How an antibody Fv reads a mixed-charge helix on a DUF5615 domain

The target is a DUF5615 domain-containing protein from Candidatus Pacearchaeota archaeon, and the binder is an antibody Fv, a paired heavy and light chain. The site poses a chemical problem of mixed character. Most of it is one face of a helix where acidic, basic, small polar and aromatic side chains sit close together, and nearby loops and a strand add more of each. A binder must therefore match charges of both signs, in the right places, while covering greasy patches between them. All the structures and rankings described here are computational estimates; none was measured.

Target sequence: MLKTKFLSDEDVDARLVKYLIKEGVDISYGEKGLNNSKLYSFACEENRAILTRDKDFLNTEFFSASNLPLILVLRIHPPELSKLKPKVLNFIKNLSEDKLRKTWELREEGAILVGT
Starting Fv, heavy chain then light chain: VH: QVQLVESGPGRVKPSQTLSLTCTVSGDSISSRGSLWNWIRQPAGKELEWIGRINSGGDPSYNPSLKSRVTISVDRSKNEFSLTLNSVTAADTAVYFCGRKKKGRGISYWGQGTLVTVSS VL: AIQMTQSPSTLSASVGDRVTITCRASQDVHDELAWYQQKPGKAPKLLIYDASKLQSGVPTRFSGSGSGTEFTLTISSLQPDDFASYYCQQSLFGYTFGRGTKVEIK

Residues are numbered sequentially along each chain. In the starting model, the heavy chain covered the acidic end of the target helix. Heavy Lys100 formed a salt bridge with target Glu45, heavy Lys102 formed one with target Glu46, and heavy Arg52 and Asn54 hydrogen-bonded to the backbone of Cys44 and Glu45. The light chain covered the basic end, where Asp31, Glu32 and Asp50 all paired with target Lys38. Light Leu92 and Phe93 lay over Ser37, Tyr40, Ser41 and Phe62. Each round below was built on the template, meaning the best design so far, and was ranked against it. The starting design was the first template.

1. The first round made one substitution, heavy Lys102Asn, in CDR-H3. The lysine lay against target Phe42 and Glu46 and formed a salt bridge with Glu46. The variant ranked far worse, and the template stayed as it was. The model did not place Asn102 with confidence, so its new contacts cannot be read. The likely reason is charge: asparagine is neutral and cannot replace a salt bridge to a glutamate.

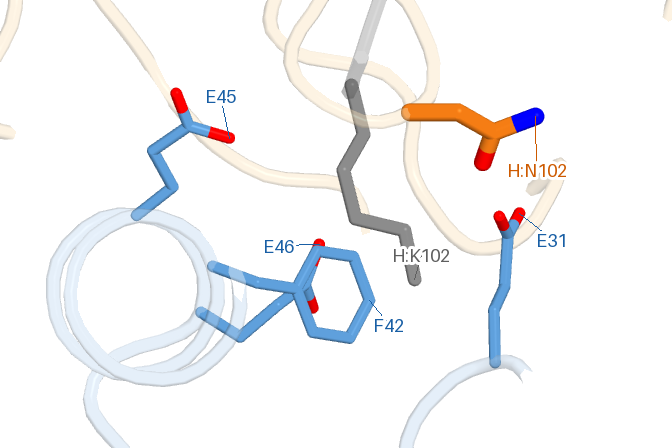
Heavy Lys102Asn, with the old side chain in gray, the new one in orange and target residues Glu31, Phe42, Glu45 and Glu46 in blue. Only one of the repeated predictions is pictured each time, with dashes for its possible hydrogen bonds; the text goes by what most predictions agree on, which may be fewer bonds.

2. This round combined heavy Gly56Asp + Lys102Asn, again on the starting design. Gly56, in CDR-H2, had no steady contact with the target, while Lys102 held Glu46 and covered Phe42 as before. Predicted affinity was far lower, and the template was kept. This time both new residues found partners: Asp56 formed a salt bridge with target Lys5, and Asn102 hydrogen-bonded to target Glu31. However, Asp56 also came close to Glu46, a like charge, just where the lysine's positive charge had been removed. That probably hurt, though the pair cannot show how much each substitution contributed.

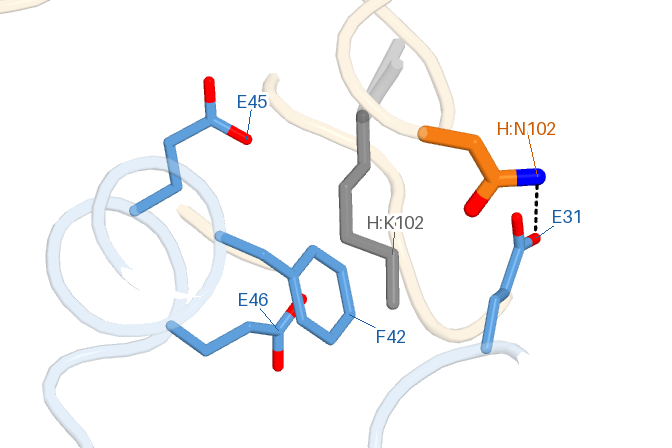
Heavy Lys102Asn, drawn with target residues Glu31, Phe42, Glu45 and Glu46.

3. Attention moved to the light chain with His30Tyr + Lys53Thr. His30, in CDR-L1, rested against target Ser37; Lys53, in CDR-L2, had no steady contact. The double variant ranked far worse, leaving the template unchanged. Neither new side chain was placed confidently, so the contacts do not explain the result, and the two substitutions cannot be separated here.

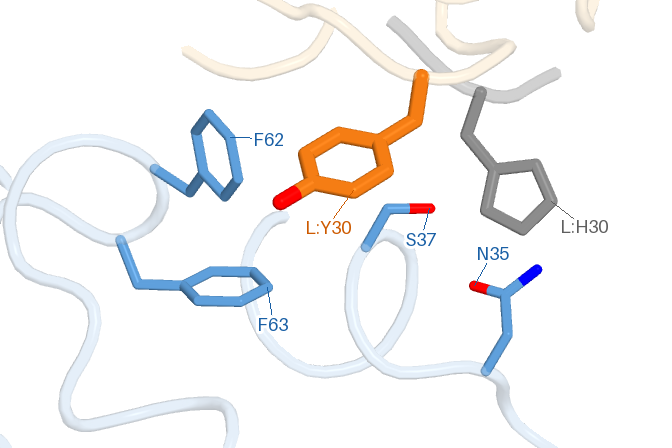
Light His30Tyr, drawn with target residues Asn35, Ser37, Phe62 and Phe63.

4. Light His30Tyr was then tried alone, replacing the same histidine beside Ser37. It ranked worse than the template, which was not replaced, though the drop was smaller than for the pair in the previous round. Tyr30 kept the contact with Ser37 and added one with target Phe63. Meanwhile, light Phe93 gave up Phe62 and lay against Asn67 instead. Extra aromatic contact at position 30 was evidently not enough to raise the ranking. The larger ring may have disturbed its neighbor, but the contacts alone do not settle the matter.

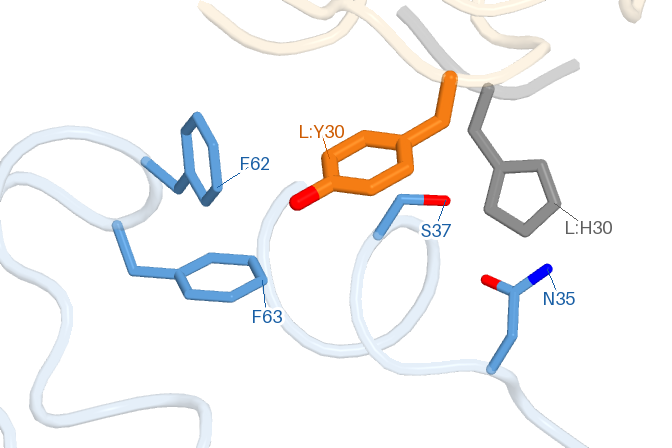
Light His30Tyr, drawn with target residues Asn35, Ser37, Phe62 and Phe63.

5. Both chains changed in the next round: heavy Leu35Ile + light Tyr95Trp. Heavy Leu35, in CDR-H1, lay against target Glu45, and light Tyr95, in CDR-L3, hydrogen-bonded to the same glutamate. The result was a far lower ranking, and the starting design remained the template. Neither replacement had a confident placement, so the contacts give no clear cause. One plausible factor is the loss of the tyrosine hydroxyl, a polar group suited to a glutamate, but the isoleucine may have contributed just as much.

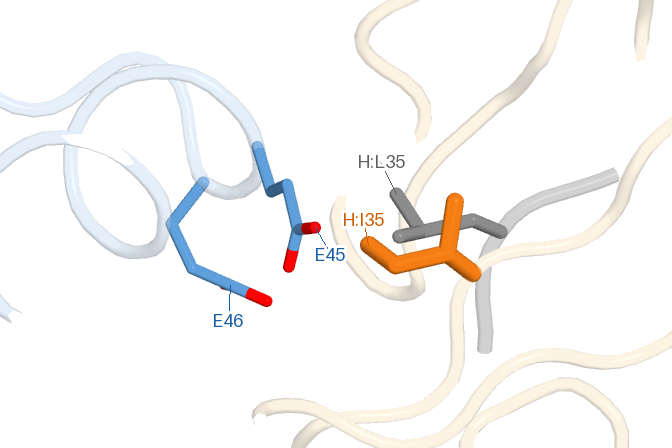
Heavy Leu35Ile, drawn with target residues Glu45 and Glu46.

6. Here the heavy chain carried Leu35Tyr + Arg52Met. Leu35 touched Glu45, as described above. Arg52, in CDR-H2, did more: it hydrogen-bonded to the backbone of target Cys44 and also lay along Glu45. This variant, too, ranked far worse, and it was not carried forward. The model was unsure of both new side chains. Methionine has neither the charge nor the hydrogen-bonding groups of arginine, which probably matters beside a glutamate, although the tyrosine's share is unknown.

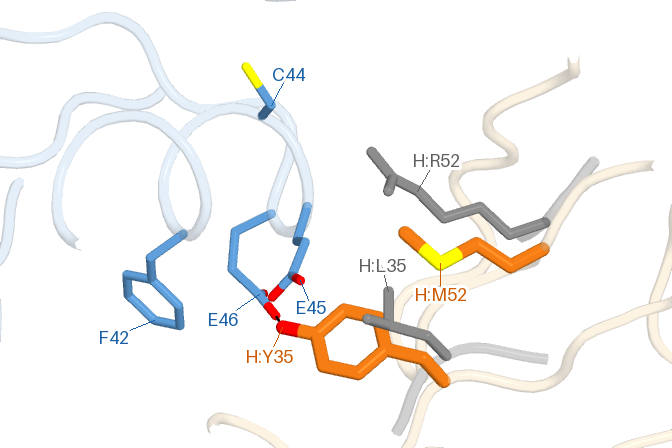
Heavy Leu35Tyr + Arg52Met, drawn with target residues Phe42, Cys44, Glu45 and Glu46.

7. The same two heavy positions were changed again, now as Leu35Trp + Arg52Leu. The residues being replaced were those of the previous round, with Leu35 on Glu45 and Arg52 bridging Cys44 and Glu45. Once more the ranking fell a long way, and the template did not change. No confident placement emerged for either side chain. Leucine, like methionine, is uncharged and cannot hydrogen-bond through its side chain, so the same inference applies, with the same doubt about the part played by position 35.

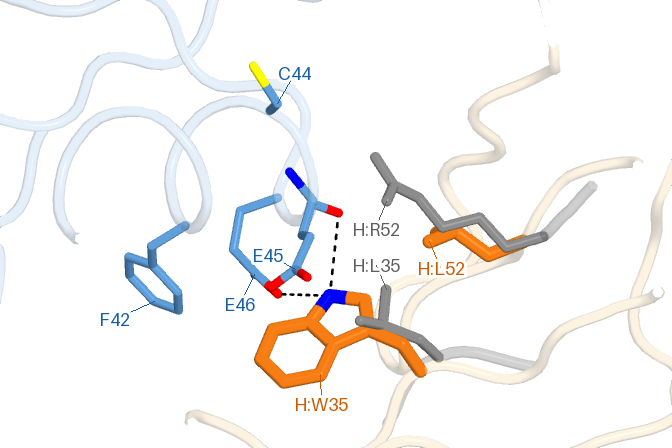
Heavy Leu35Trp + Arg52Leu, drawn with target residues Phe42, Cys44, Glu45 and Glu46.

8. Heavy Gly56Asp + light Phe93Thr came next. Gly56 had no steady contact with the target, while Phe93, in CDR-L3, lay against Tyr40 and Phe62. This pair ranked better than the starting design and became the new template. Asp56 formed a salt bridge with target Lys5, this time with Lys102 still in place opposite Glu46. Thr93 exchanged the aromatic contacts for a hydrogen bond to target Asn67. Opposite charges pairing at Lys5, and a small polar residue meeting a polar asparagine, are both reasonable explanations, but the round does not show which substitution brought the gain.

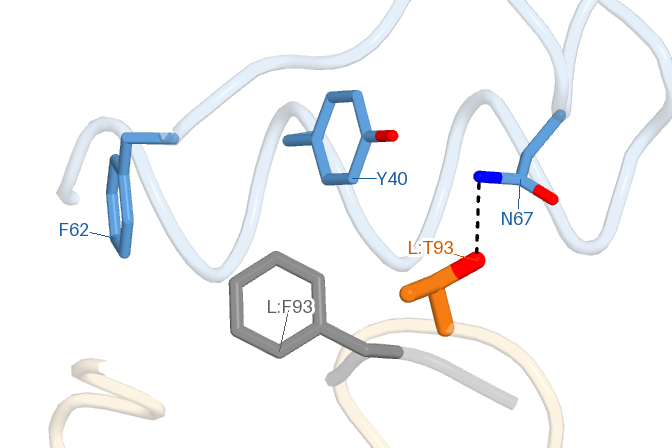
Light Phe93Thr, drawn with target residues Tyr40, Phe62 and Asn67.

9. On this new template, heavy Lys102Asn was combined with light Gly94Leu. Lys102 still paired with Glu46 and covered Phe42; Gly94, in CDR-L3, had no steady contact. The combination ranked worse, so the template with Asp56 and Thr93 was retained. Asn102 made no steady contact at all, whereas Leu94 lay against target Asn67. Elsewhere, light His30 gained contact with Phe62, and heavy Asp58 lost its hydrogen bond to Asn47. Loss of the positive charge facing Glu46 is the likeliest cause, though two substitutions were made at once.

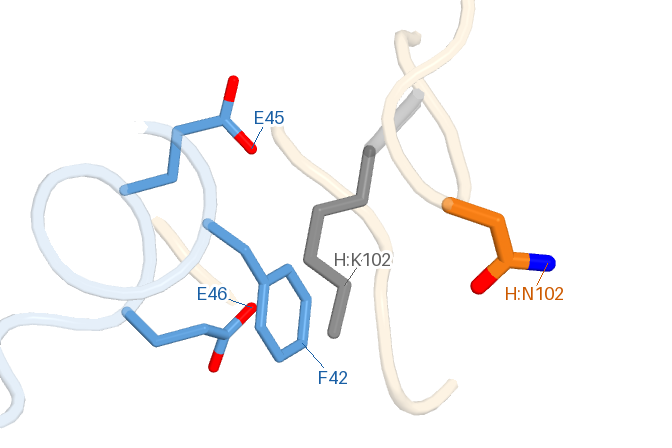
Heavy Lys102Asn, drawn with target residues Phe42, Glu45 and Glu46.

10. Heavy Lys102Asn returned, now with light His30Tyr. The lysine had its usual salt bridge with Glu46, and the histidine its contact with Ser37. Predicted affinity was far lower than the template's, and the template stood. Neither new residue was placed confidently. Each substitution had also ranked lower when made alone on the starting design, so a poor result for the pair is consistent with those rounds, even though the contacts cannot divide the blame.

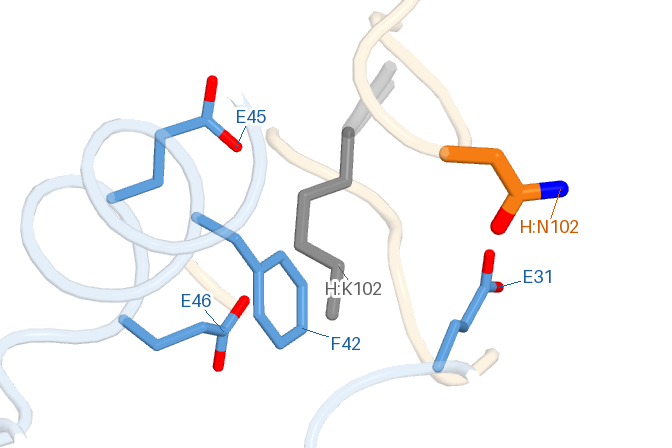
Heavy Lys102Asn, drawn with target residues Glu31, Phe42, Glu45 and Glu46.

11. A single substitution followed, heavy Asp58Asn in CDR-H2. In the template, Asp58 formed a salt bridge with target Lys5 and both hydrogen-bonded to and lay against Asn47. The variant ranked worse and was set aside. Asn58 kept only its contact with the surface of Asn47. The side chains are nearly the same size, so the lost negative charge, which had faced a lysine, is the probable reason.

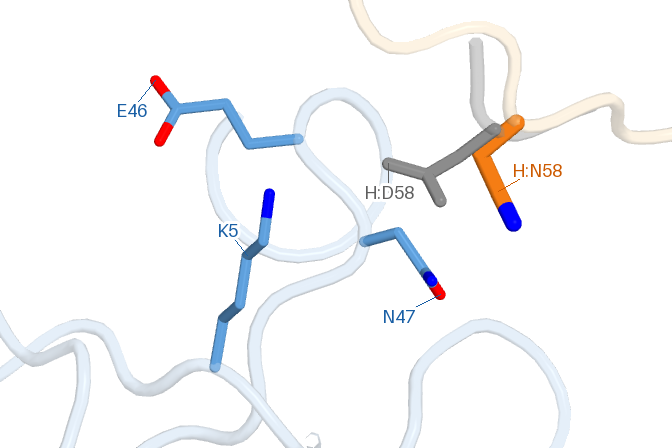
Heavy Asp58Asn, drawn with target residues Lys5, Glu46 and Asn47.

12. Light Gly94Leu was then tested alone. Glycine has no side chain, and Gly94 had no steady contact with the target. The variant ranked better and became the template, joining Asp56 and Thr93. Leu94 lay against target Asn67, beside the residue already hydrogen-bonded to it by Thr93. The likely benefit is added contact surface where there had been none.

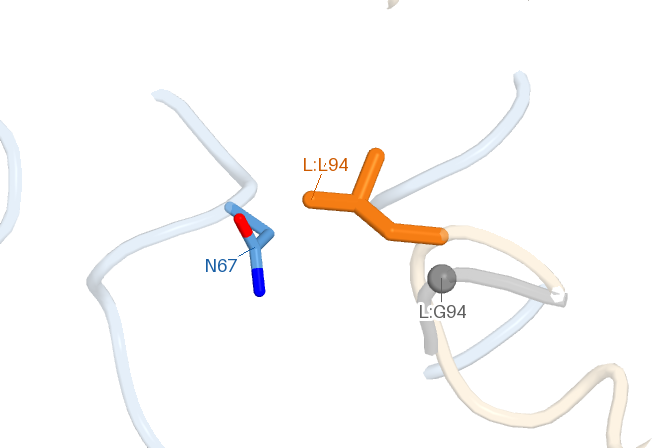
Light Gly94Leu, drawn with target residue Asn67.

13. The same position changed again, as light Leu94His. The leucine being replaced lay against Asn67. Histidine ranked worse, and Leu94 was kept. His94 did hydrogen-bond to Asn67, so a polar partner was found, yet the ranking still fell. The inference is that the leucine's nonpolar contact was worth more here than one additional hydrogen bond.

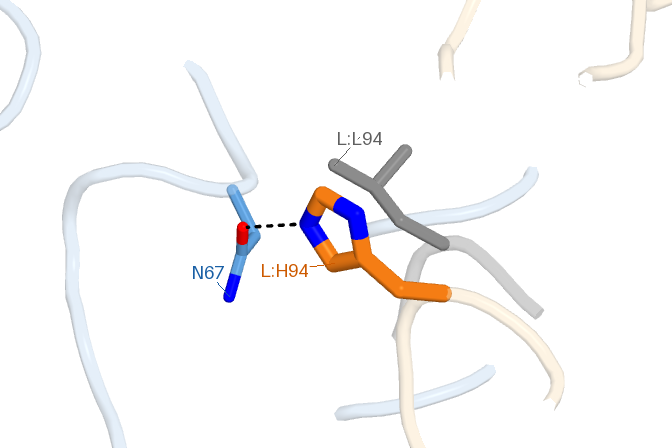
Light Leu94His, drawn with target residue Asn67.

14. Light Glu32Pro removed an acidic residue from CDR-L1. Glu32 lay along target Lys38, formed a salt bridge with it and hydrogen-bonded to Ser41. The ranking was essentially level with the template's, and the substitution was not carried forward. Pro32 only grazed Ser37 and Ser41. Light Asp31 gained a hydrogen bond to target Asn35, while light Lys53 came near Lys38, a like charge. The loss may have been cushioned by light Asp50, which also pairs with Lys38.

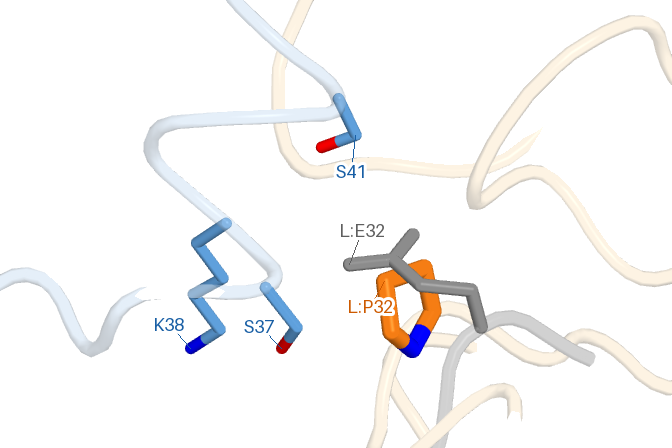
Light Glu32Pro, drawn with target residues Ser37, Lys38 and Ser41.

The best design overall was therefore the template from round 12, which carries heavy Gly56Asp, light Phe93Thr and light Gly94Leu. It ranked far better than the starting design, and its interface was modelled with confidence.

Best design, heavy chain then light chain: VH: QVQLVESGPGRVKPSQTLSLTCTVSGDSISSRGSLWNWIRQPAGKELEWIGRINSDGDPSYNPSLKSRVTISVDRSKNEFSLTLNSVTAADTAVYFCGRKKKGRGISYWGQGTLVTVSS VL: AIQMTQSPSTLSASVGDRVTITCRASQDVHDELAWYQQKPGKAPKLLIYDASKLQSGVPTRFSGSGSGTEFTLTISSLQPDDFASYYCQQSLTLYTFGRGTKVEIK

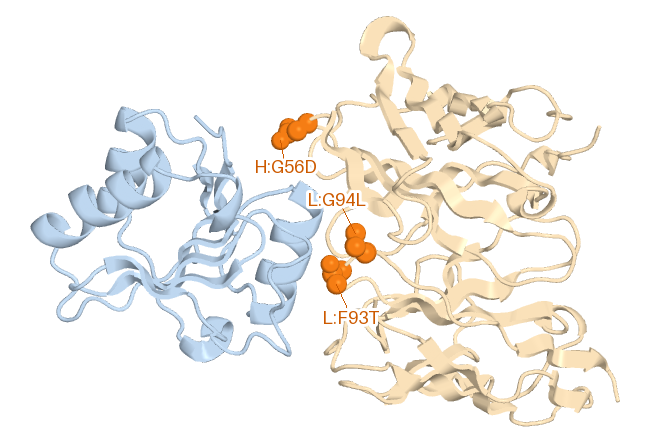
The whole final complex, with the target in pale blue, the binder in pale orange and the side chains that differ from the start as orange spheres.

What the predictions favor is a binder that mirrors the target's charges. Against the acidic end of the helix, heavy position 102 wants a positively charged side chain: Lys102Asn ranked lower alone and in every combination. Heavy Lys100 supplies a second positive charge, to Glu45, but was never varied. Heavy Arg52 appears to want its charge and hydrogen-bonding ability, since greasy replacements did badly, though always alongside changes at Leu35. For the same reason, Leu35 is best left alone rather than declared essential, and light Tyr95 deserves similar caution.

Around target Lys5, the need is for negative charge. Heavy Asp58 has direct support, because its neutral counterpart ranked lower. Heavy Asp56 makes a sensible salt bridge, but it was only ever tested with another substitution, and it helped only in company with Lys102. At target Lys38, light Glu32 looks dispensable while Asp50 is present.

Near Asn67, light position 94 favors a nonpolar side chain with some bulk, with leucine ahead of both glycine and histidine. A small polar threonine at position 93 is promising but not isolated. At light position 30, histidine is preferred to tyrosine. The main things to avoid are stripping charge from residues that face an opposite charge, and assuming that a new contact, whether aromatic or polar, will by itself improve predicted binding.